# Side-chain replacements in a minibinder for a fungal DUF659 protein

A protein surface that mixes hydrocarbon, charged groups and exposed backbone poses a problem of compensation. Covering nonpolar atoms is generally favorable, but each polar group that loses its water needs a new partner. A 90-residue minibinder faced this problem on a DUF659 domain-containing protein from Agaricomycetes.

Target sequence: MPGSKQLSGRILNEEAEKVIEGMKPKVNNRFVTGQCDGWKNIVKSSIITSTINVEHIPYLLNTCNISDKPKMAKNLLEIVLGEIKYATEVLKVKIVAWCTDVGGDSAKMRWLLVQKFPHLIVVDCWAHQVNLISKY

Starting binder sequence: DLASLSYSATFDGRSTVTAEILRRGRVLAREEFRLARSRPSGRASLLRVGDRTFDLAAQRDGDVVTVAIINPERAFIVRFDGDTVTVTER

This is the structural model for those sequences.
Amino acid sequence: MPGSKQLSGRILNEEAEKVIEGMKPKVNNRFVTGQCDGWKNIVKSSIITSTINVEHIPYLLNTCNISDKPKMAKNLLEIVLGEIKYATEVLKVKIVAWCTDVGGDSAKMRWLLVQKFPHLIVVDCWAHQVNLISKY
Amino acid sequence: DLASLSYSATFDGRSTVTAEILRRGRVLAREEFRLARSRPSGRASLLRVGDRTFDLAAQRDGDVVTVAIINPERAFIVRFDGDTVTVTER
């Protein structure tokens, strides 16, 4: 069976294209931070949601169902690399930092990510979403 | 207005990183982090100056500490590697 990437791949229909086109002028050429957040939905599927932040406005990049894959560093890294590539090549953003809080073997995945992008700041704890919002 | 700001990052050589935004030597915003040496770790926060908000990220991998102060138009990045300090502004 195809992995969770196939099940949670990017929405490539007309509505998704409208969202992407609306997003590009808001994020293009800007320095941003990105993040992946791991959670379980109501049917207990393991989900990874990725976003970028521009002046603390979150923009959704992707949602992946990874219930059928081990949370090994290699699998998590592949997901993050795909999101970084999409953000830089399609949205034309300049990513300075990336936060991963997805459980599993995330610490090893973060170490691998730093090795691949020496200029990327990789954080393991985004001051809880609520805390970031409340500091406004 | 951004052109009048300057940025500073310091690392105490042990665990504490301080990031500041200044204008004409006056500290307008400051944040401190503690980053453990024993494993790669990172933290993110915010710095607010007037109506502008800056992302602040800091990471440690062993003896290497990297700090970034970021807004959509600029990134100020400092890397501490022992006695070597590298500053990148983009």

All structures and binding outcomes described here came from computational prediction, and none was measured.

## Design 1: T53Q

With T53Q, affinity for the target was predicted to stay about where it began. The replacement put a longer polar side chain on binder strand 5. Neither the start nor the variant could be placed reliably on the target, so their contacts could not be compared, and the starting design was retained.

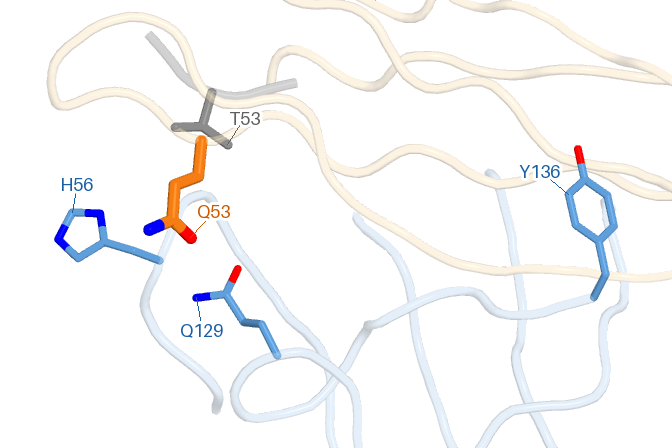
T53Q, with the old side chain in gray, the new one in orange, and target His56, Gln129 and Tyr136 in blue. In every panel, a dashed line is a polar contact in that particular model; only those that persist from model to model count as bonds in the text.

## Design 2: L46Y

According to the model, L46Y likely enhanced binding greatly. The previously ill-defined complex now had a definite arrangement, in which Tyr46 on binder strand 4 lay against target His56. A flat aromatic ring plausibly offered the imidazole a better surface than branched leucine had. This became the best design so far.

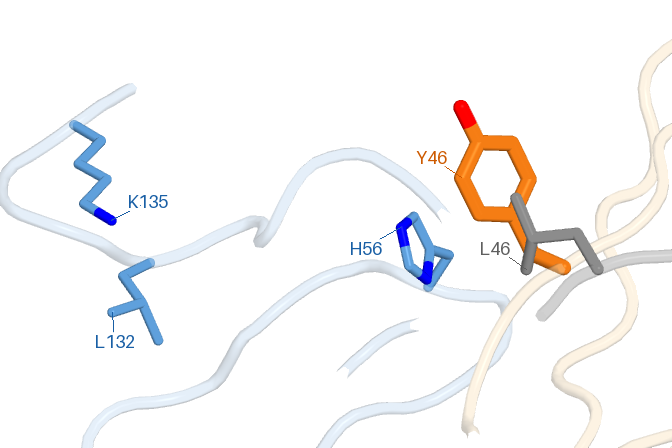
L46Y with target His56, Leu132 and Lys135.

## Design 3: P40W and G42A

The predicted grip of the P40W/G42A variant loosened, and both strand 4 replacements were dropped. Binder Pro40 had lacked a steady partner, whereas tryptophan reached target Arg110, Val122 and Val123. Binder Gly42 had grazed target Val122, Val123 and Asp124, and alanine rested on Val123. Elsewhere, binder Thr53 lost target Glu55. The added bulk may have displaced the strand, but neither replacement could be blamed individually.

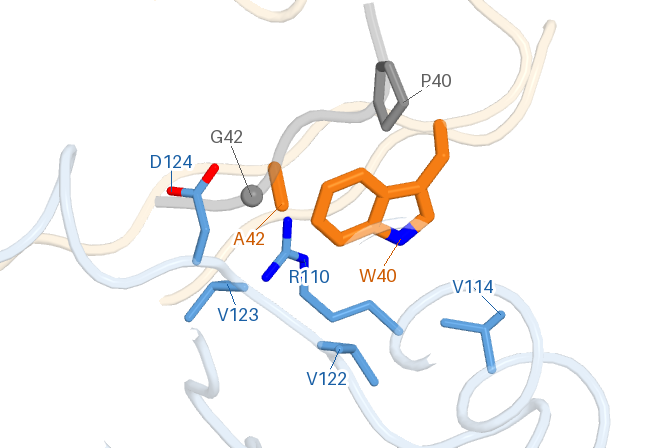
P40W and G42A with target Arg110, Val114, Val122, Val123 and Asp124.

## Design 4: T53N

In the T53N variant, computed recognition of the target was essentially unchanged. Like threonine, asparagine lay against target Glu55 and His56, and it added a hydrogen bond to the Glu55 backbone. That bond perhaps only repaid the cost of taking the amide out of water. Threonine was kept.

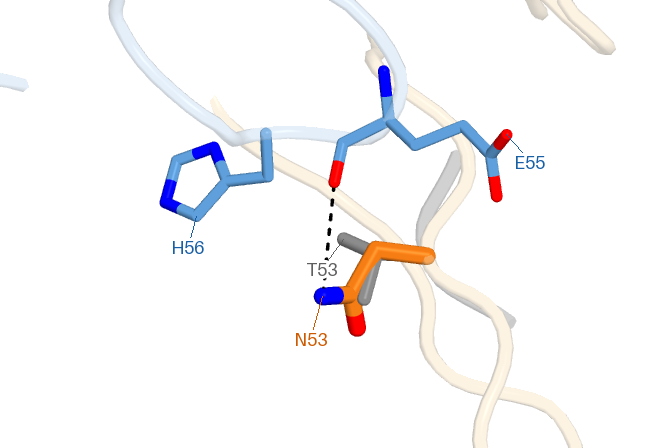
T53N with target Glu55 and His56.

## Design 5: D55A

Our calculations indicated that D55A strongly disfavored complex formation. Asp55 on binder strand 5 had hydrogen-bonded to both the backbone and the side chain of target His56. Alanine could do neither and merely brushed target Thr33, while binder Tyr46 also lost His56. New contacts elsewhere did not compensate, suggesting that the carboxylate organized this part of the interface. Aspartate stayed.

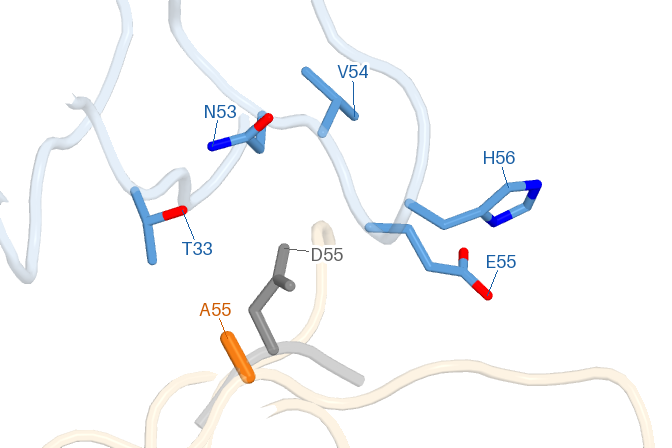
D55A with target Thr33, Asn53, Val54, Glu55 and His56.

## Design 6: D61V

With D61V, affinity was expected to increase. Neither residue at this strand 5 position touched the target consistently, so direct contact did not explain the gain. Elsewhere, binder Arg52 met target Glu55, and binder Gln59 met target Val122. Valine favors strand conformations more than aspartate does and may have steadied the sheet. It joined Tyr46 in the best design so far.

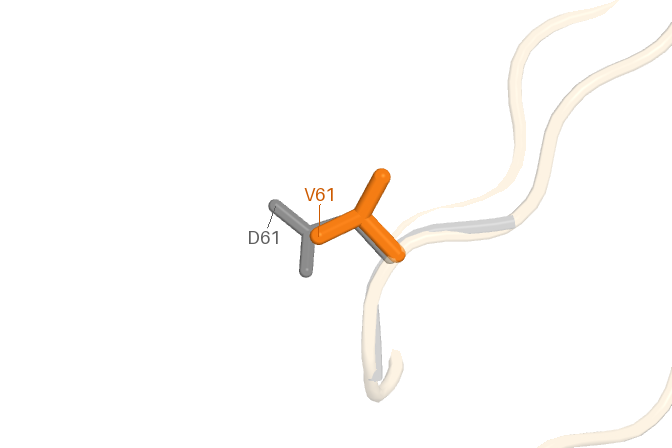
D61V, with no target residue near enough to be drawn.

## Design 7: A44P and Y46L

By the model's account, A44P with Y46L likely diminished binding sharply, and the pair was discarded. At binder position 44, proline kept target Val123 but exchanged Trp126 for His128, while binder Leu46 still touched target His56. Hydrogen bonds from binder Gly42 to target Asp124 and from binder Asp55 to the His56 backbone disappeared. Proline may have distorted strand 4, although its effect was inseparable from the loss of the aromatic ring.

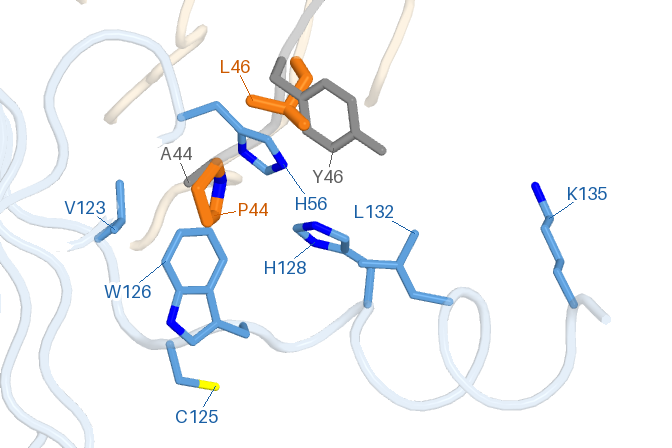
A44P and Y46L with target residues including His56, Val123, Trp126 and His128.

## Design 8: A57N and R90I

The modelled hold of the A57N/R90I variant weakened. Ala57 on binder strand 5 had rested on target Ile121, whereas asparagine met target Ala97 and hydrogen-bonded to Thr33. Binder position 90, on strand 8, touched target Phe31 with either residue. Some packing against target Glu55 and His56 was lost. An amide may have suited the nonpolar surroundings of position 57 poorly, but it was not tested alone. Neither replacement was kept.

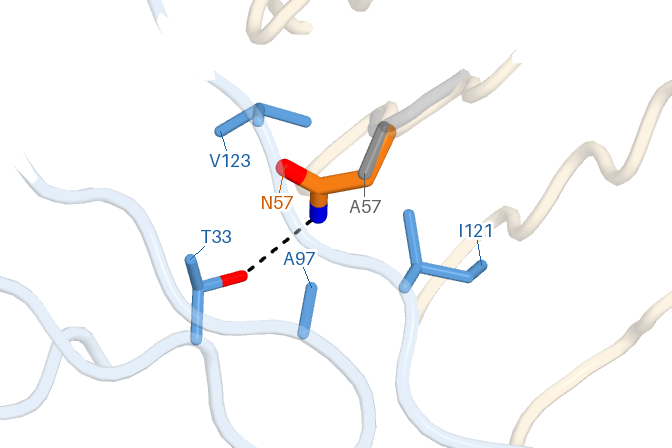
A57N with target Thr33, Ala97, Ile121 and Val123.

## Design 9: P40H and P72A

In the P40H/P72A variant, predicted recognition was better. Binder Pro40 had only skimmed target Asp124, but histidine lay against target Trp111, Val114 and Val122 and hydrogen-bonded to the Val122 backbone. Binder Arg39 and Val61 also reached Trp111. In a binder loop, Ala72 kept proline's contacts with target Arg30, Phe31 and Glu55, gave up Val54, and added a hydrogen bond from its backbone to Glu55.

Histidine can cover nonpolar surface while satisfying a polar group, and replacing proline frees a backbone NH, so either change could have helped. Both were carried into the best design so far.

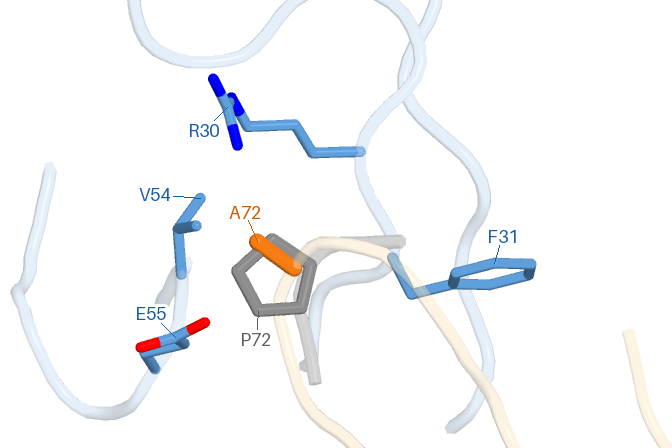
P72A with target Arg30, Phe31, Val54 and Glu55.

## Design 10: R48M

Our calculations indicated that R48M was roughly neutral toward complex formation. Neither arginine nor methionine at this strand 4 position made lasting contact with the target, which probably explained why removing the charge mattered so little. Arginine remained.

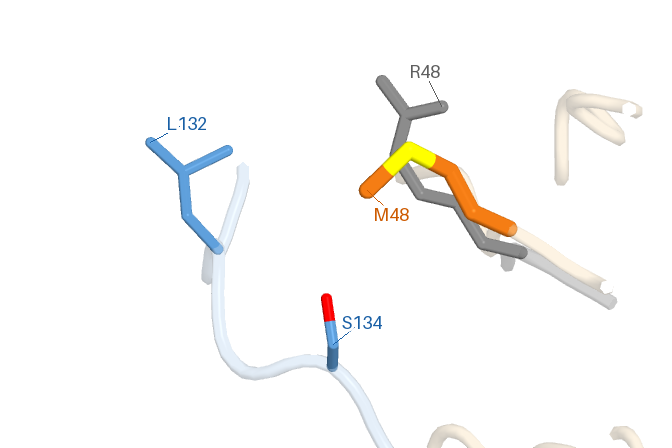
R48M with target Leu132 and Ser134.

## Design 11: S45Y

With S45Y, affinity was predicted to fall steeply. Ser45 on binder strand 4 had no regular partner, whereas tyrosine met target Val130 and the binder shifted on the target. Binder Arg39 and His40 lost target Trp111, His40 also lost Val114, and binder Arg60 approached the like charge of target Lys135. Accommodating the ring apparently cost more than its contact returned, and serine was retained.

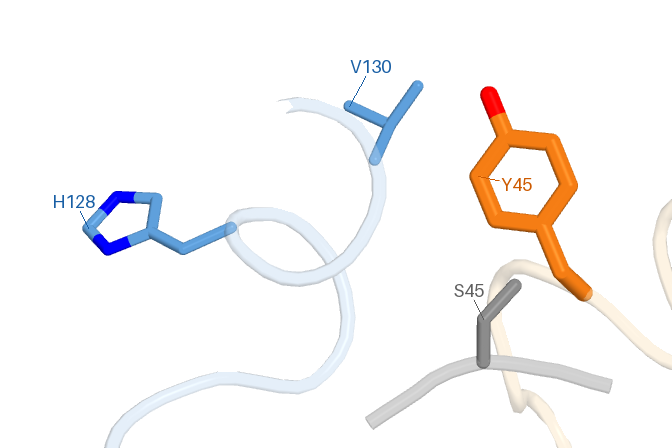
S45Y with target His128 and Val130.

## Design 12: R43V and A72I

The model suggested that R43V with A72I likely had little effect on binding. On binder strand 4, position 43 exchanged target Cys125 for Ala127. Binder Ile72 preserved the packing on target Arg30 and Glu55 and the backbone pairing with Phe31, but lacked alanine's hydrogen bond to Glu55. Binder Ser45 gained one to target His128, so small gains and losses may have cancelled. The pair was not adopted.

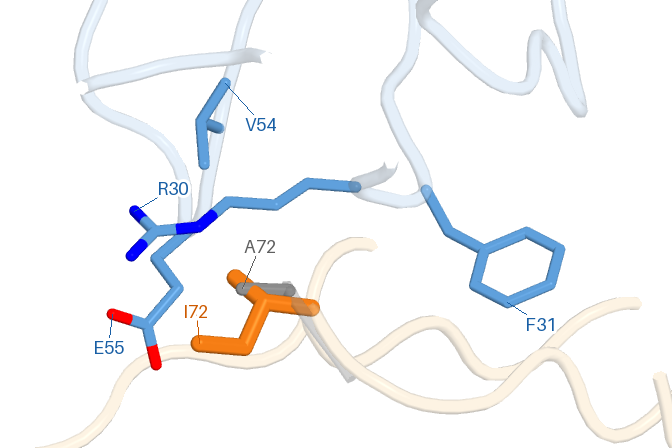
A72I with target Arg30, Phe31, Val54 and Glu55.

## Design 13: Y46W

The computed grip of the Y46W variant neither tightened nor loosened appreciably. Tryptophan lay against target His56 as tyrosine had, and the larger ring found no further partner. A single ring seemed to supply the useful surface, and tyrosine stayed.

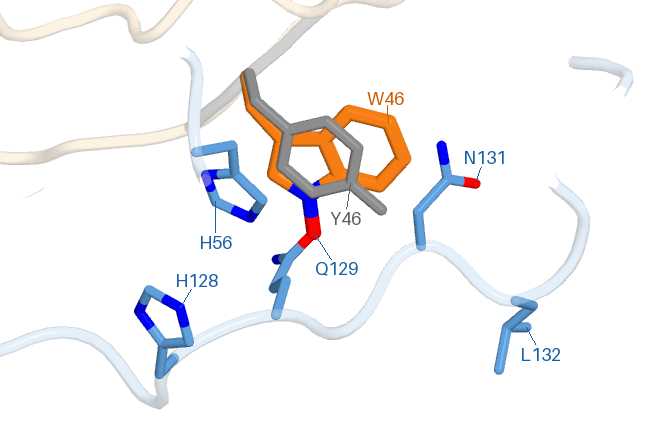
Y46W with target His56, His128, Gln129, Asn131 and Leu132.

## Design 14: Y46F

In the Y46F variant, recognition was predicted to be intact. Phenylalanine kept the contact with target His56 without a hydroxyl group. Since three aromatic residues performed alike and leucine had fared much worse, the ring itself was probably what mattered. The best design so far was unchanged.

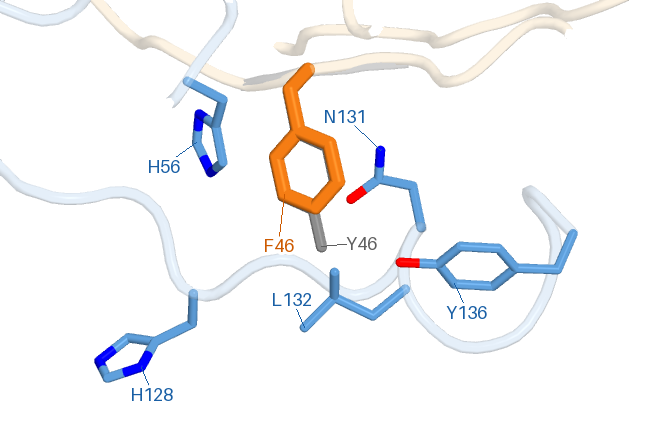
Y46F with target His56, His128, Asn131, Leu132 and Tyr136.

## Design 15: R43V and R90V

In our calculations, R43V with R90V neither clearly favored nor disfavored the complex. Binder Arg43 had rested on target Cys125, while valine only grazed Val123, Asp124 and Cys125. Binder Val90 maintained the contact with target Phe31, and binder Ile70 gained target Val32. Neither positive charge appeared essential, though both arginines were kept.

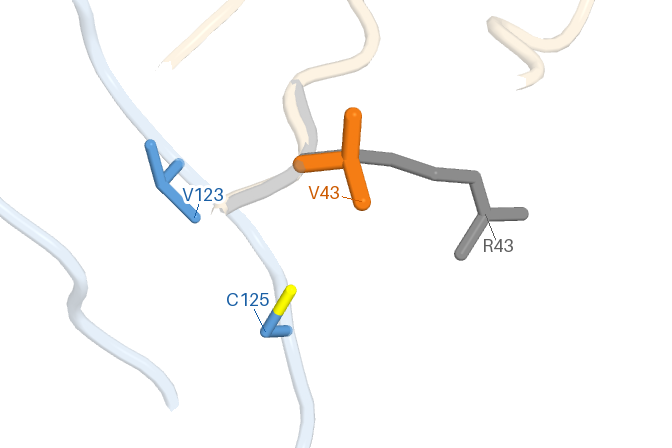
R43V with target Val123 and Cys125.

## Design 16: R39E

With R39E, affinity was expected to hold about steady. This binder loop position leaned on target Trp111 before and after the charge reversal. Arginine can form a cation–π interaction with tryptophan, but the tolerance of glutamate argued against an important one here. The replacement was set aside.

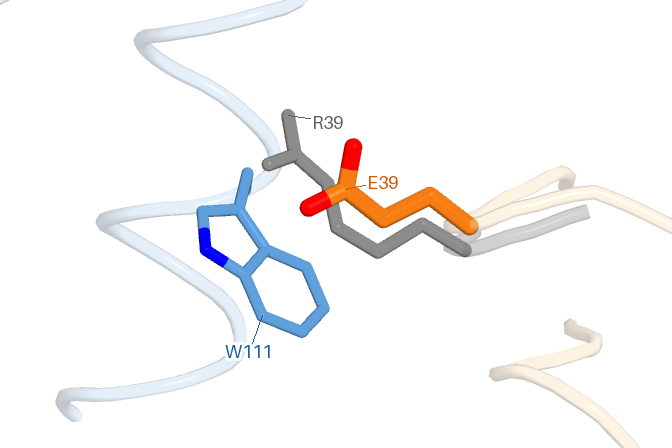
R39E with target Trp111.

## Design 17: V61I

Judging by the model, V61I likely left binding much as it was. Isoleucine, like valine in the best design so far, touched target Trp111. Both are nonpolar, β-branched and suited to a strand, and the extra carbon apparently added little. Valine was retained.

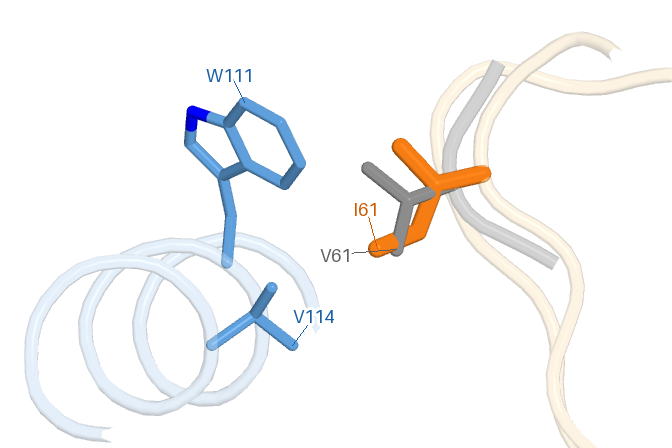
V61I with target Trp111 and Val114.

## Design 18: R39L

The predicted hold of the R39L variant was about as firm as before. Leucine took over arginine's contact with target Trp111. Positive, negative and uncharged side chains had thus served similarly, suggesting a contact indifferent to charge. Arginine stayed.

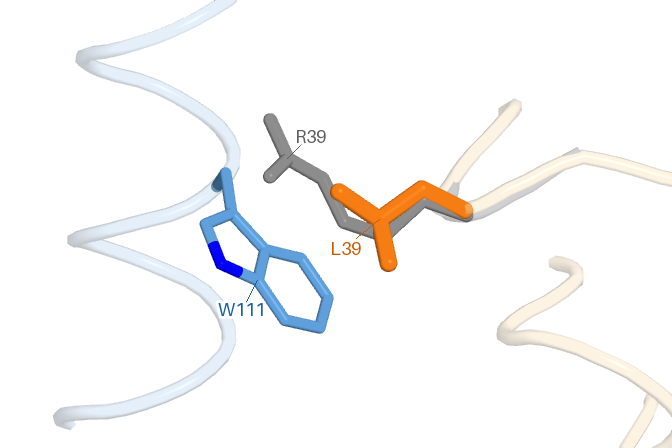
R39L with target Trp111.

## The combination of P40H, L46Y, D61V and P72A

The best design overall was design 9, which carried P40H, L46Y, D61V and P72A. It was predicted to bind far better than the start, with a confidently modelled interface.

Final binder sequence: DLASLSYSATFDGRSTVTAEILRRGRVLAREEFRLARSRHSGRASYLRVGDRTFDLAAQRVGDVVTVAIINAERAFIVRFDGDTVTVTER

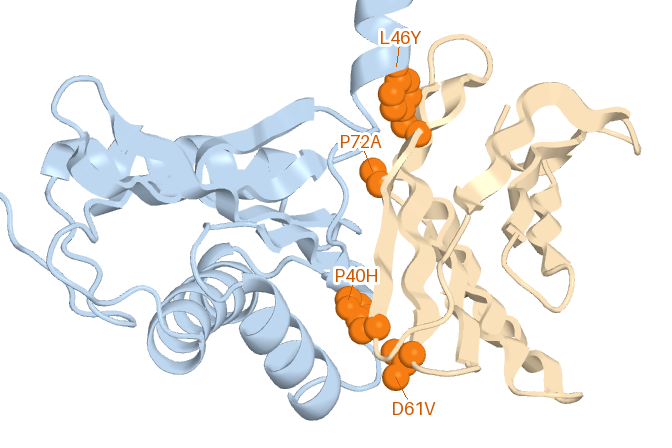
The whole final complex, with the target in pale blue, the binder in pale orange and the side chains that differ from the start as orange spheres.

## What the target asked of a binder

The predictions most clearly favored two complementary partners for target His56: an aromatic ring at binder position 46, whether tyrosine, phenylalanine or tryptophan, and a hydrogen-bonding aspartate at 55. Near target Trp111, they favored valine or isoleucine at binder position 61. Histidine at 40 and alanine at 72 were favored as a pair, with their separate shares unresolved.

Backbone hydrogen bonds joined binder Gly42 to target Asp124 and binder Ala72 to target Phe31. Around them, binder Ala44 covered target Val123, binder Ala57, Gln59 and Thr66 gathered on target Ile121, and binder Ile70, Ala75 and Arg90 lay against Phe31. Binder Arg52 formed a salt bridge with target Glu55. Binder positions 39, 43, 48 and 53 tolerated the alternatives tried.

The predictions argued against removing the ring at binder position 46 or the carboxylate at 55, and against a bulky ring at 45. Less certainly, because the evidence came from paired replacements, they favored keeping glycine at 42 and alanine at 44 and 57. Added contacts tended to bring no predicted benefit when they came at the expense of those around target Glu55, His56 or Trp111.